# Editing an antibody against E. coli FNR

The target is the HTH crp-type domain of the Escherichia coli fumarate and nitrate reduction regulatory protein (FNR).

Target sequence: KNAEERLAAFIYNLSRRFAQRGFSPREFRLTMTRGDIGNYLGLTVETISRLLGRFQKSGMLAVKGKYITIENND

Starting antibody Fv, with heavy (HC) and light (LC) chains each numbered sequentially: VH: QVQLVQSGAEVKKPGASVKVSCKAFGYAFLMLVIHWVRQAPGQGLEWVGWIRVLDGDTRYAQKFQGRVTMTRDTSISTAYMELSRLRSDDTAVYYCARASILGIHGGPFYWGQGTMVTVSS VL: DIQMTQSPSSVSASVGDRVTIACQASQSISNYLNWYQQRPGKAPQLLIYKATSLKSGVPSRFSGSGSGTDFTLTINSLQPEDFATYYCQQYYSSSTTFGGGTKLEIK

A model of the two together, with the target as the first chain:
Amino acid sequence: KNAEERLAAFIYNLSRRFAQRGFSPREFRLTMTRGDIGNYLGLTVETISRLLGRFQKSGMLAVKGKYITIENND
Amino acid sequence: QVQLVQSGAEVKKPGASVKVSCKAFGYAFLMLVIHWVRQAPGQGLEWVGWIRVLDGDTRYAQKFQGRVTMTRDTSISTAYMELSRLRSDDTAVYYCARASILGIHGGPFYWGQGTMVTVSS
Amino acid sequence: DIQMTQSPSSVSASVGDRVTIACQASQSISNYLNWYQQRPGKAPQLLIYKATSLKSGVPSRFSGSGSGTDFTLTINSLQPEDFATYYCQQYYSSSTTFGGGTKLEIK
């Protein structure tokens, strides 16, 4: 899977895990830095930051510091 | 901003099938849920179903269950809706419309231009 | 399925008027409701999401209110370009549904 696919799946699975545990799927805080996510996914911090920036610019999510804010319509 | 461009108008006979395409231009096709919504002439909007691009999961309106198939090809950023065993009351404009799998706006946010499908003898 | 009932089915009004359009859900949908505008011959466009939030670029004369089962779209100071059909849509369920539409005609 390419870098975009890996990061998209990671974020989506986190959102679903938060929803299953009763936390908000619309806004959740990562316990991992961008470096930690990169190590987990086999991607550089630069690649993680660039992809998150593109997702945010396209309206797919909002990012603030360590925060990923999502709105889940289910 | 992801723009959706649909395939051209189709004229079909009853009993045939139609496959409408919806190409996404822009970044993050994998982050989309593509809805299909139809509108018969002079009528309201009718939801047909959605497909989640990331994993191909689908949900269809009960009315279309068994006659509709939604697919996607991530290599060309294109979603498809195929409707089989067509009848005259399937004549409608078929829209694709996108939402985020992360749900920032809920439901479809941006719409394609529509594809007219005419079913006549 | 969650039924969405819009009223009125059509309304005639003059430029400058205040118009309200209602949408009622058959069960509580919290605030998971969108409003769409469809001008003749065009694809629908999102106006309001989450019942009350204006989509970027939508004029401030549009507003949405309500939660639970009863929702209202309000247009203050109606303009000629607001001639269109308006649809509500619930997304509380993964099997989303649209209201029947309200056609707004300019006198």
């Amino acid at each position: 899977k390419n870098a975009e696919e890996r990061l998209a799946a990671f974020i989506y699975n986190l959102s679903r895990r938060f929803a299953q545990r009763g936390f908000s799927p619309r806004e959740f805080r990562l316990t991992m830095t961008r470096g930690d996510i990169g190590n987990y996914l086999g991607l550089t911090v630069e690649t993680i930051s660039r992809l998150l920036g593109r997702f945010q610019k396209s309206g797919m999510l909002a990012v603030k510091g360590k925060y990923i804010t999502i709105e889940n319509n289910d | 901003q992801v723009q959706l461009v649909q395939s051209g108008a189709e004229v079909k006979k009853p009993g045939a099938s139609v496959k409408v395409s919806c190409k996404a231009f822009g970044y993050a096709f994998l982050m989309l849920v593509i809805h299909w919504v139809r509108q018969a002439p002079g009528q309201g909007l009718e939801w047909v179903g959605w497909i989640r691009v990331l994993d191909g999961d689908t949900r269809y309106a009960q009315k279309f269950q068994g006659r509709v198939t939604m697919t996607r090809d991530t290599s060309i950023s294109t979603a498809y809706m195929e409707l089989s065993r067509l009848r005259s009351d399937d004549t409608a404009v078929y829209y694709c419309a996108r939402a985020s799998i992360l749900g920032i706006h809920g439901g479809p946010f941006y719409w394609g231009q529509g594809t007219m499908v005419t079913v006549s003898s | 399925d969650i039924q969405m009932t819009q009223s009125p089915s059509s309304v005639s009004a003059s430029v400058g008027d205040r118009v309200t359009i209602a949408c009622q859900a058959s069960q509580s949908i919290s605030n998971y409701l969108n409003w769409y505008q469809q001008r003749p011959g065009k694809a629908p466009q999102l106006l309001i999401y989450k019942a009350t939030s204006l989509k970027s670029g939508v004029p401030s004369r549009f507003s949405g209110s309500g939660s639970g089962t009863d929702f209202t779209l309000t247009i203050n100071s109606l303009q000629p370009e607001d001639f269109a059909t308006y649809y509500c849509q619930q997304y509380y369920s993964s099997s989303t549904t649209f209201g029947g539409g309200t056609k707004l005609e300019i006198k």

All structures and binding outcomes here are computed predictions, and none has been measured.

## 1. HC R52Y

HC Arg52, in CDR-H2, lies against target Tyr12 and hydrogen-bonds to it. What does R52Y do?

The modelled interface deteriorates sharply, and no reliable pose emerges. A rigid ring probably cannot reproduce the reach and hydrogen bonding of arginine.

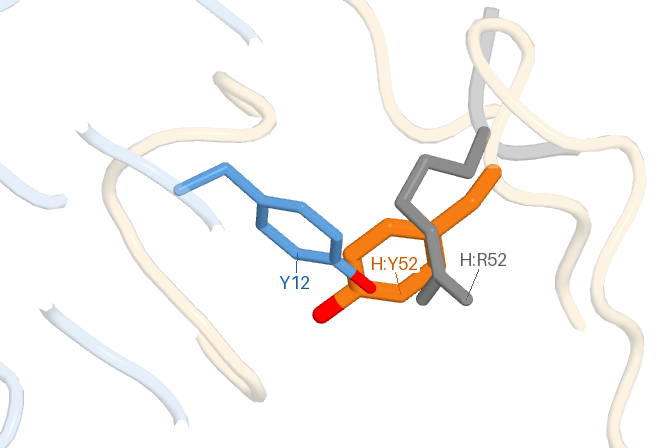
HC R52Y beside target Tyr12, with the old side chain gray, the new one orange and target residues blue. Dashes in these pictures mark polar contacts in a single prediction; a bond that most other predictions lack is treated as absent in the text.

## 2. HC Y27K

HC Tyr27, in CDR-H1, rests on the target's helical Glu4 and Arg54. How does Y27K fare?

It comes out behind in the prediction, with no dependable pose. Lysine could complement Glu4, but it may be repelled by Arg54 and offers less packing surface than a ring.

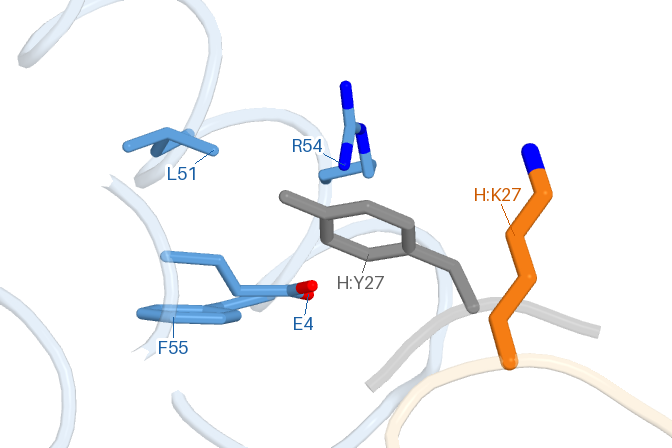
HC Y27K with target Glu4, Leu51, Arg54 and Phe55.

## 3. HC R52S

What if R52S puts a small polar residue where HC Arg52 meets target Tyr12?

The calculation disfavors it and cannot place the antibody with confidence. Serine can form hydrogen bonds, but is likely too short to reach and cover the ring.

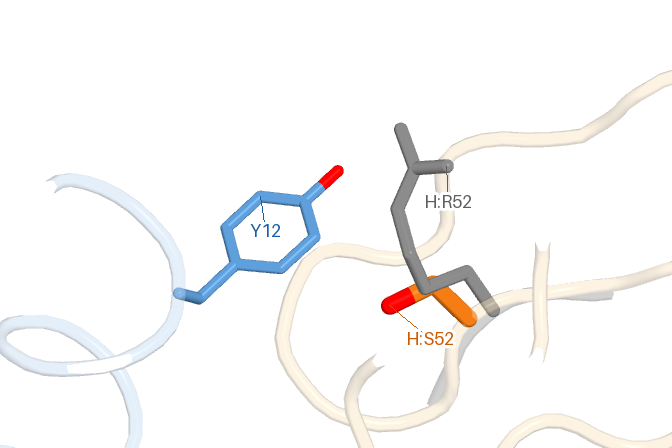
HC R52S beside target Tyr12.

## 4. HC G106D

HC Gly106, in CDR-H3, has no consistent contact with the target. What happens when G106D adds an acidic side chain?

The modelled interface improves greatly, and this design becomes the parent for further edits. Asp106 forms a salt bridge with target Arg26. The antibody also shifts, so that HC Arg98 hydrogen-bonds to target Asn72 and the Asn73 backbone, while HC Gln1 meets target Asp74. The charge pair plausibly anchors the loop in this new position.

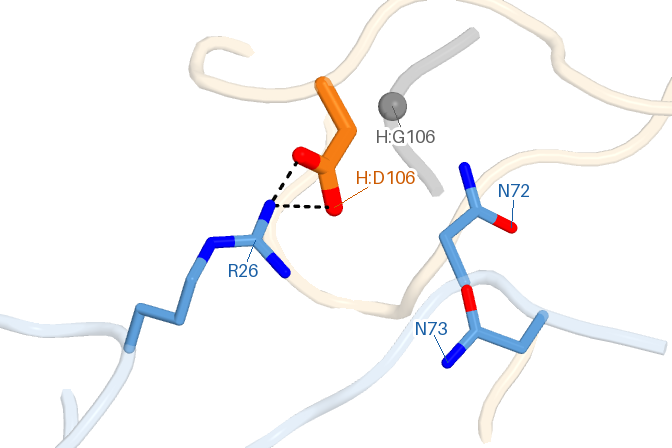
HC G106D with target Arg26, Asn72 and Asn73.

## 5. HC R52N

In the new parent, HC Arg52 still touches and hydrogen-bonds to target Tyr12. How does the amide of R52N compare?

It is expected to hurt badly, and the pose becomes uncertain. Asparagine has a hydrogen-bond donor, but probably holds it too close to the backbone.

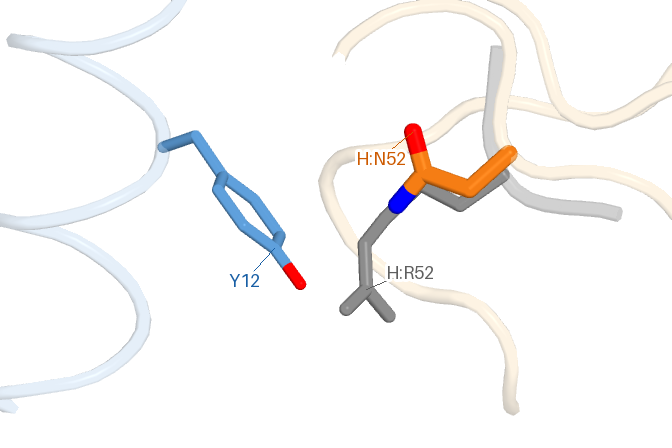
HC R52N beside target Tyr12.

## 6. HC I101M

HC Ile101, in CDR-H3, sits against target Tyr12 and Ile70. What follows from I101M?

This design comes out ahead in the prediction and becomes the parent. Met101 has the same partners, so the contacts alone do not explain the gain. Its flexible, unbranched chain may fit them more comfortably.

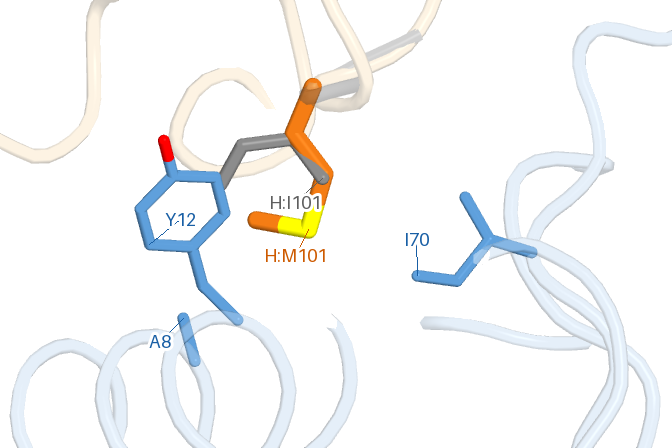
HC I101M with target Ala8, Tyr12 and Ile70.

## 7. HC D106Q

HC Asp106 pairs with target Arg26. What does the polar but neutral D106Q do?

It is strongly disfavored by the calculation. Gln106 only grazes target Ile70 and Asn72. The loop rearranges, with HC Leu102 leaving target Arg26 for Ile11 and Tyr12, and HC Met101 losing target Ile70. Polarity apparently cannot substitute for charge.

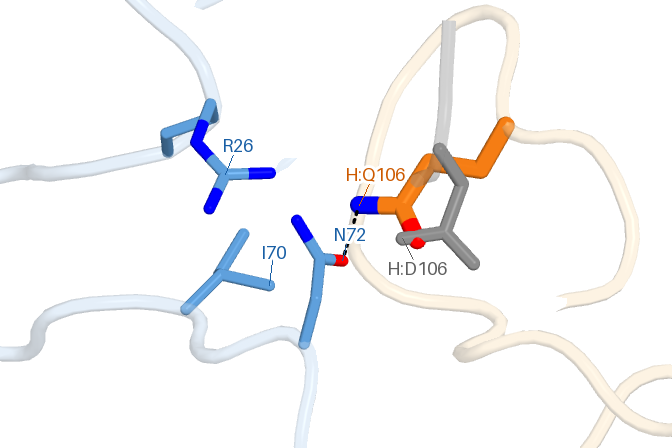
HC D106Q with target Arg26, Ile70 and Asn72.

## 8. HC D106G

With HC Met101 in place, what happens if D106G returns the partner of target Arg26 to glycine?

The design falls far behind in the prediction. Gly106 merely brushes target Asp74, and although some contacts form elsewhere, HC Arg98 loses its bond to the target's Asn73 backbone. This again suggests that the salt bridge organizes CDR-H3.

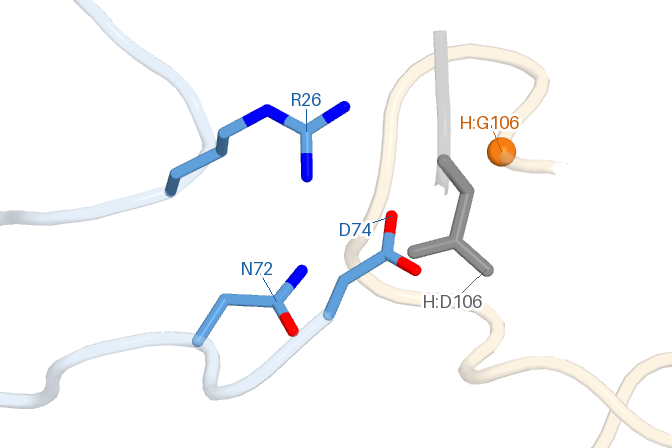
HC D106G with target Arg26, Asn72 and Asp74.

## 9. HC R52Y

CDR-H3 has changed since the first design, while HC Arg52 keeps its hold on target Tyr12. How does R52Y fare in this setting?

It is again predicted to be very harmful, leaving no trustworthy pose. Tyrosine, serine and asparagine all lack arginine's long, positively charged side chain, which seems well suited to the target's ring.

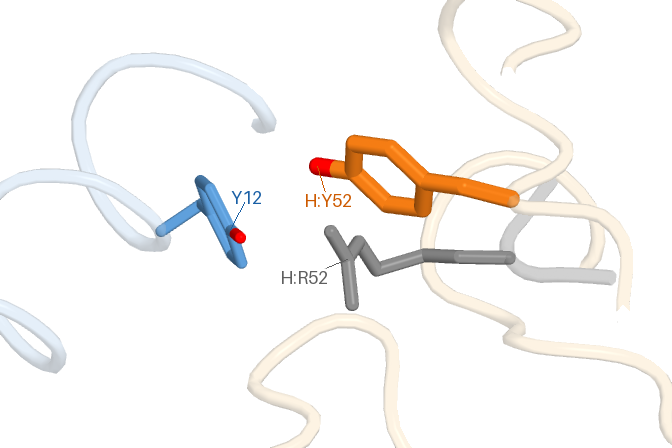
HC R52Y beside target Tyr12.

## 10. HC M101P

HC Met101 contacts target Tyr12 and Ile70. What comes of stiffening the loop with M101P?

The modelled interface deteriorates severely. Pro101 touches target Met60, Ile70 and Asn72 but leaves Tyr12, and HC Leu102 moves from target Arg26 to Tyr12. Proline probably lacks the reach of methionine or isoleucine, and may distort the loop.

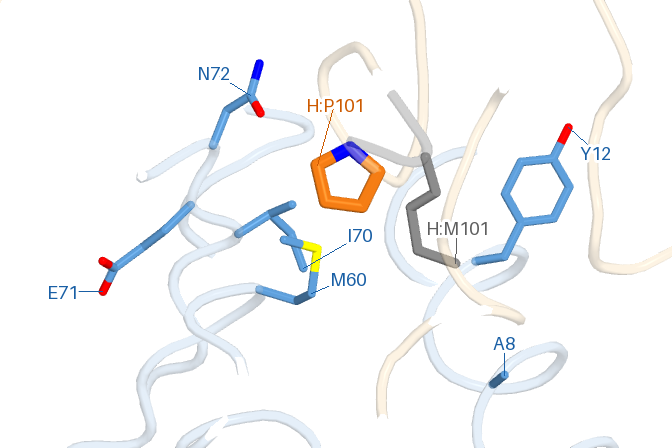
HC M101P with target Ala8, Tyr12, Met60, Ile70, Glu71 and Asn72.

## 11. HC S100F

HC Ser100, in CDR-H3, lies against target Asn72. What does the large ring of S100F bring?

The calculation disfavors it heavily and settles on no convincing pose. The space beside Asn72 may be too tight for phenylalanine.

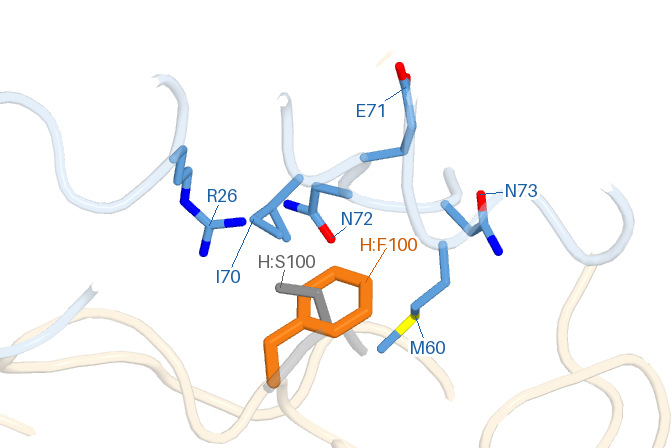
HC S100F with target Arg26, Met60 and Ile70 through Asn73.

## 12. HC M31F

HC Met31, in CDR-H1, occupies a hydrophobic patch formed by target Ala8, Phe55 and Met60. How does M31F compare?

It comes out far behind in the prediction. Phe31 keeps those partners and adds target Leu61, but HC Met101 loses target Ile70. The rigid ring may push neighboring parts of the interface out of position, so an extra contact need not mean a better fit.

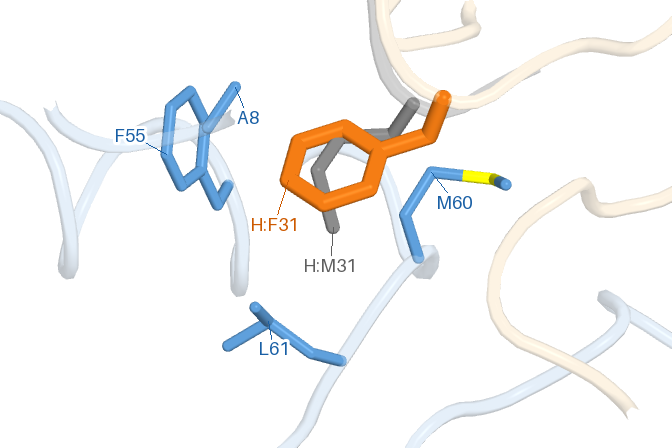
HC M31F with target Ala8, Phe55, Met60 and Leu61.

## 13. HC S100T

What if HC Ser100, against target Asn72, gains just a methyl group through S100T?

The edit is predicted to be harmless but brings no clear gain, so the parent stays. Thr100 touches target Ile70 and Glu71 as well as Asn72. There seems to be room for modest growth, though little reward.

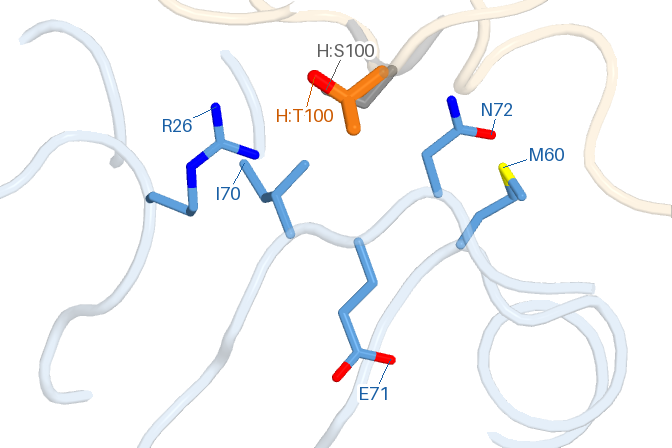
HC S100T with target Arg26, Met60, Ile70, Glu71 and Asn72.

## 14. HC Y110N

HC Tyr110, at the end of CDR-H3, leans on target Asp74. What does Y110N do?

It is favored by the calculation, and this design becomes the parent. Asn110 hardly reaches Asp74, and LC Lys55 loses its salt bridge to that same target residue. These losses do not explain the improvement, though removing the ring might let the loop settle more easily.

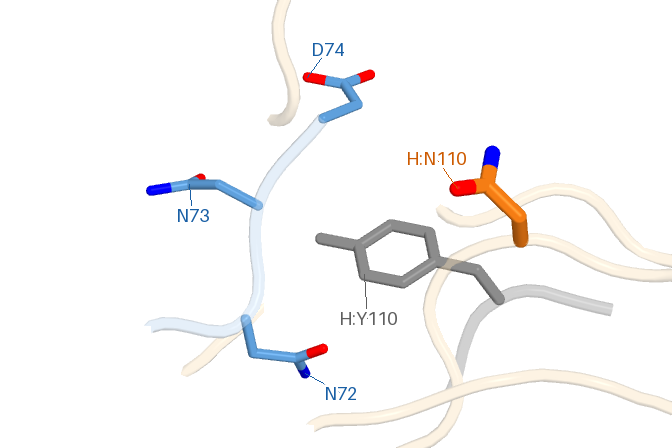
HC Y110N with target Asn72, Asn73 and Asp74.

## 15. LC Y49S

LC Tyr49, in the framework, just skims target Asn73. What is the effect of Y49S?

The prediction is essentially unchanged, and the edit is not kept. Ser49 makes no lasting target contact, which suggests that the ring contributes little at this edge.

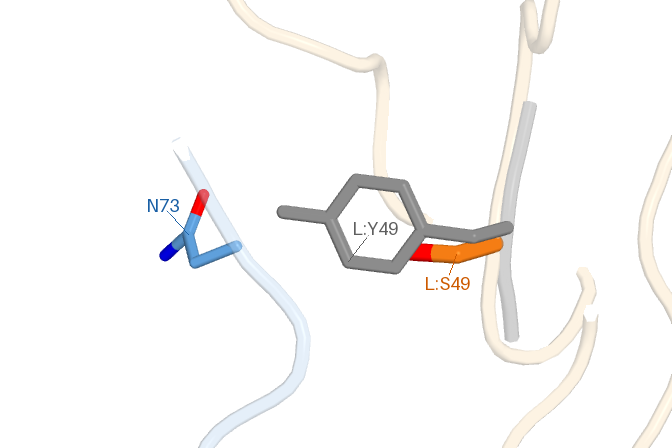
LC Y49S beside target Asn73.

## 16. HC S100G

HC Ser100 now both touches target Asn72 and makes a backbone hydrogen bond to it. What happens when S100G removes the side chain?

The design comes out level in the prediction, and the parent stays. Gly100 keeps the hydrogen bond, although HC Leu102 loses target Pro25. This position appears to work through its backbone, provided the residue is small.

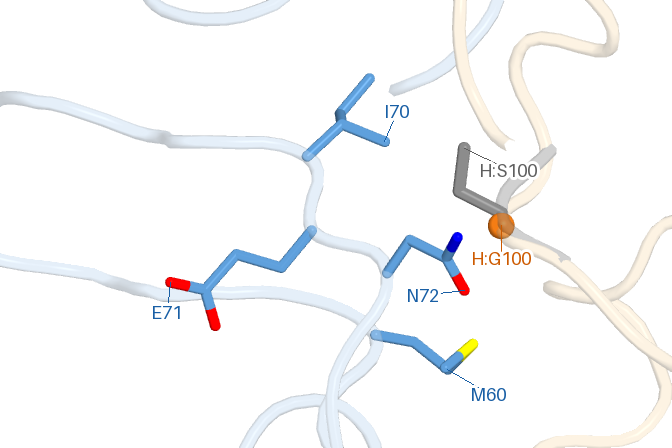
HC S100G with target Met60, Ile70, Glu71 and Asn72.

## 17. HC L32A

HC Leu32, in CDR-H1, rests on target Met60. What does trimming it with L32A do?

It is expected neither to help nor to hurt, and is not carried forward. Ala32 scarcely reaches Met60, while HC Arg98 moves onto that residue and gives up its hydrogen bond to target Asn72. The arginine may compensate for the lost packing.

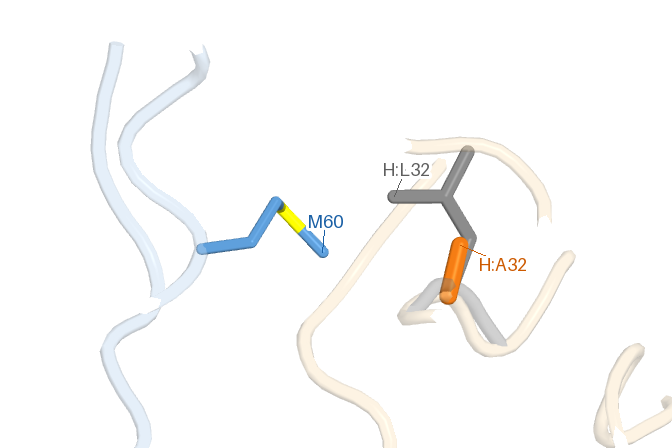
HC L32A beside target Met60.

## What the predictions favor

The best design is design 14, with HC I101M+G106D+Y110N. It comes out far ahead of the start in the prediction, and its interface is modelled with confidence.

Final sequences: VH: QVQLVQSGAEVKKPGASVKVSCKAFGYAFLMLVIHWVRQAPGQGLEWVGWIRVLDGDTRYAQKFQGRVTMTRDTSISTAYMELSRLRSDDTAVYYCARASMLGIHDGPFNWGQGTMVTVSS VL: DIQMTQSPSSVSASVGDRVTIACQASQSISNYLNWYQQRPGKAPQLLIYKATSLKSGVPSRFSGSGSGTDFTLTINSLQPEDFATYYCQQYYSSSTTFGGGTKLEIK

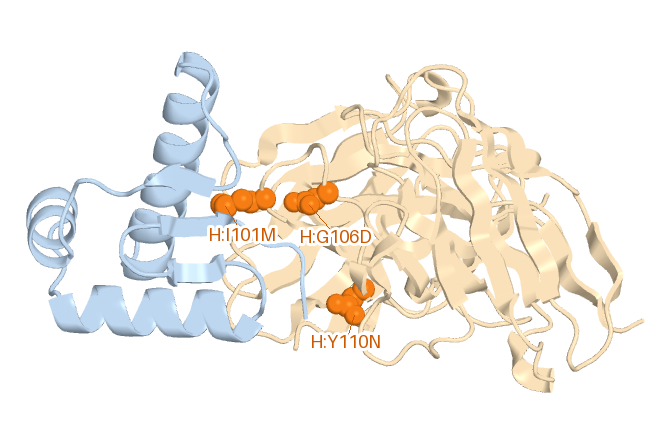
The final complex, with the target pale blue, the antibody pale orange and the side chains changed from the start as orange spheres.

The predictions favor an interface carried by the heavy chain, with two polar anchors: negatively charged HC Asp106 against target Arg26, and long HC Arg52 against target Tyr12. Flexible hydrophobic side chains suit the nonpolar patches, with HC Met31 on target Ala8, Phe55 and Met60, and HC Met101 on target Tyr12 and Ile70. Near target Arg54, HC Tyr27 is preferred to lysine.

Along the target's loop from Asn72 to Asp74, the calculation favors a small residue at HC 100 and asparagine over tyrosine at HC 110. HC 32 and LC 49 tolerate trimming. The predictions argue against removing the charge at HC 106, replacing HC Arg52, putting proline at HC 101, or placing a bulky ring at HC 31 or HC 100.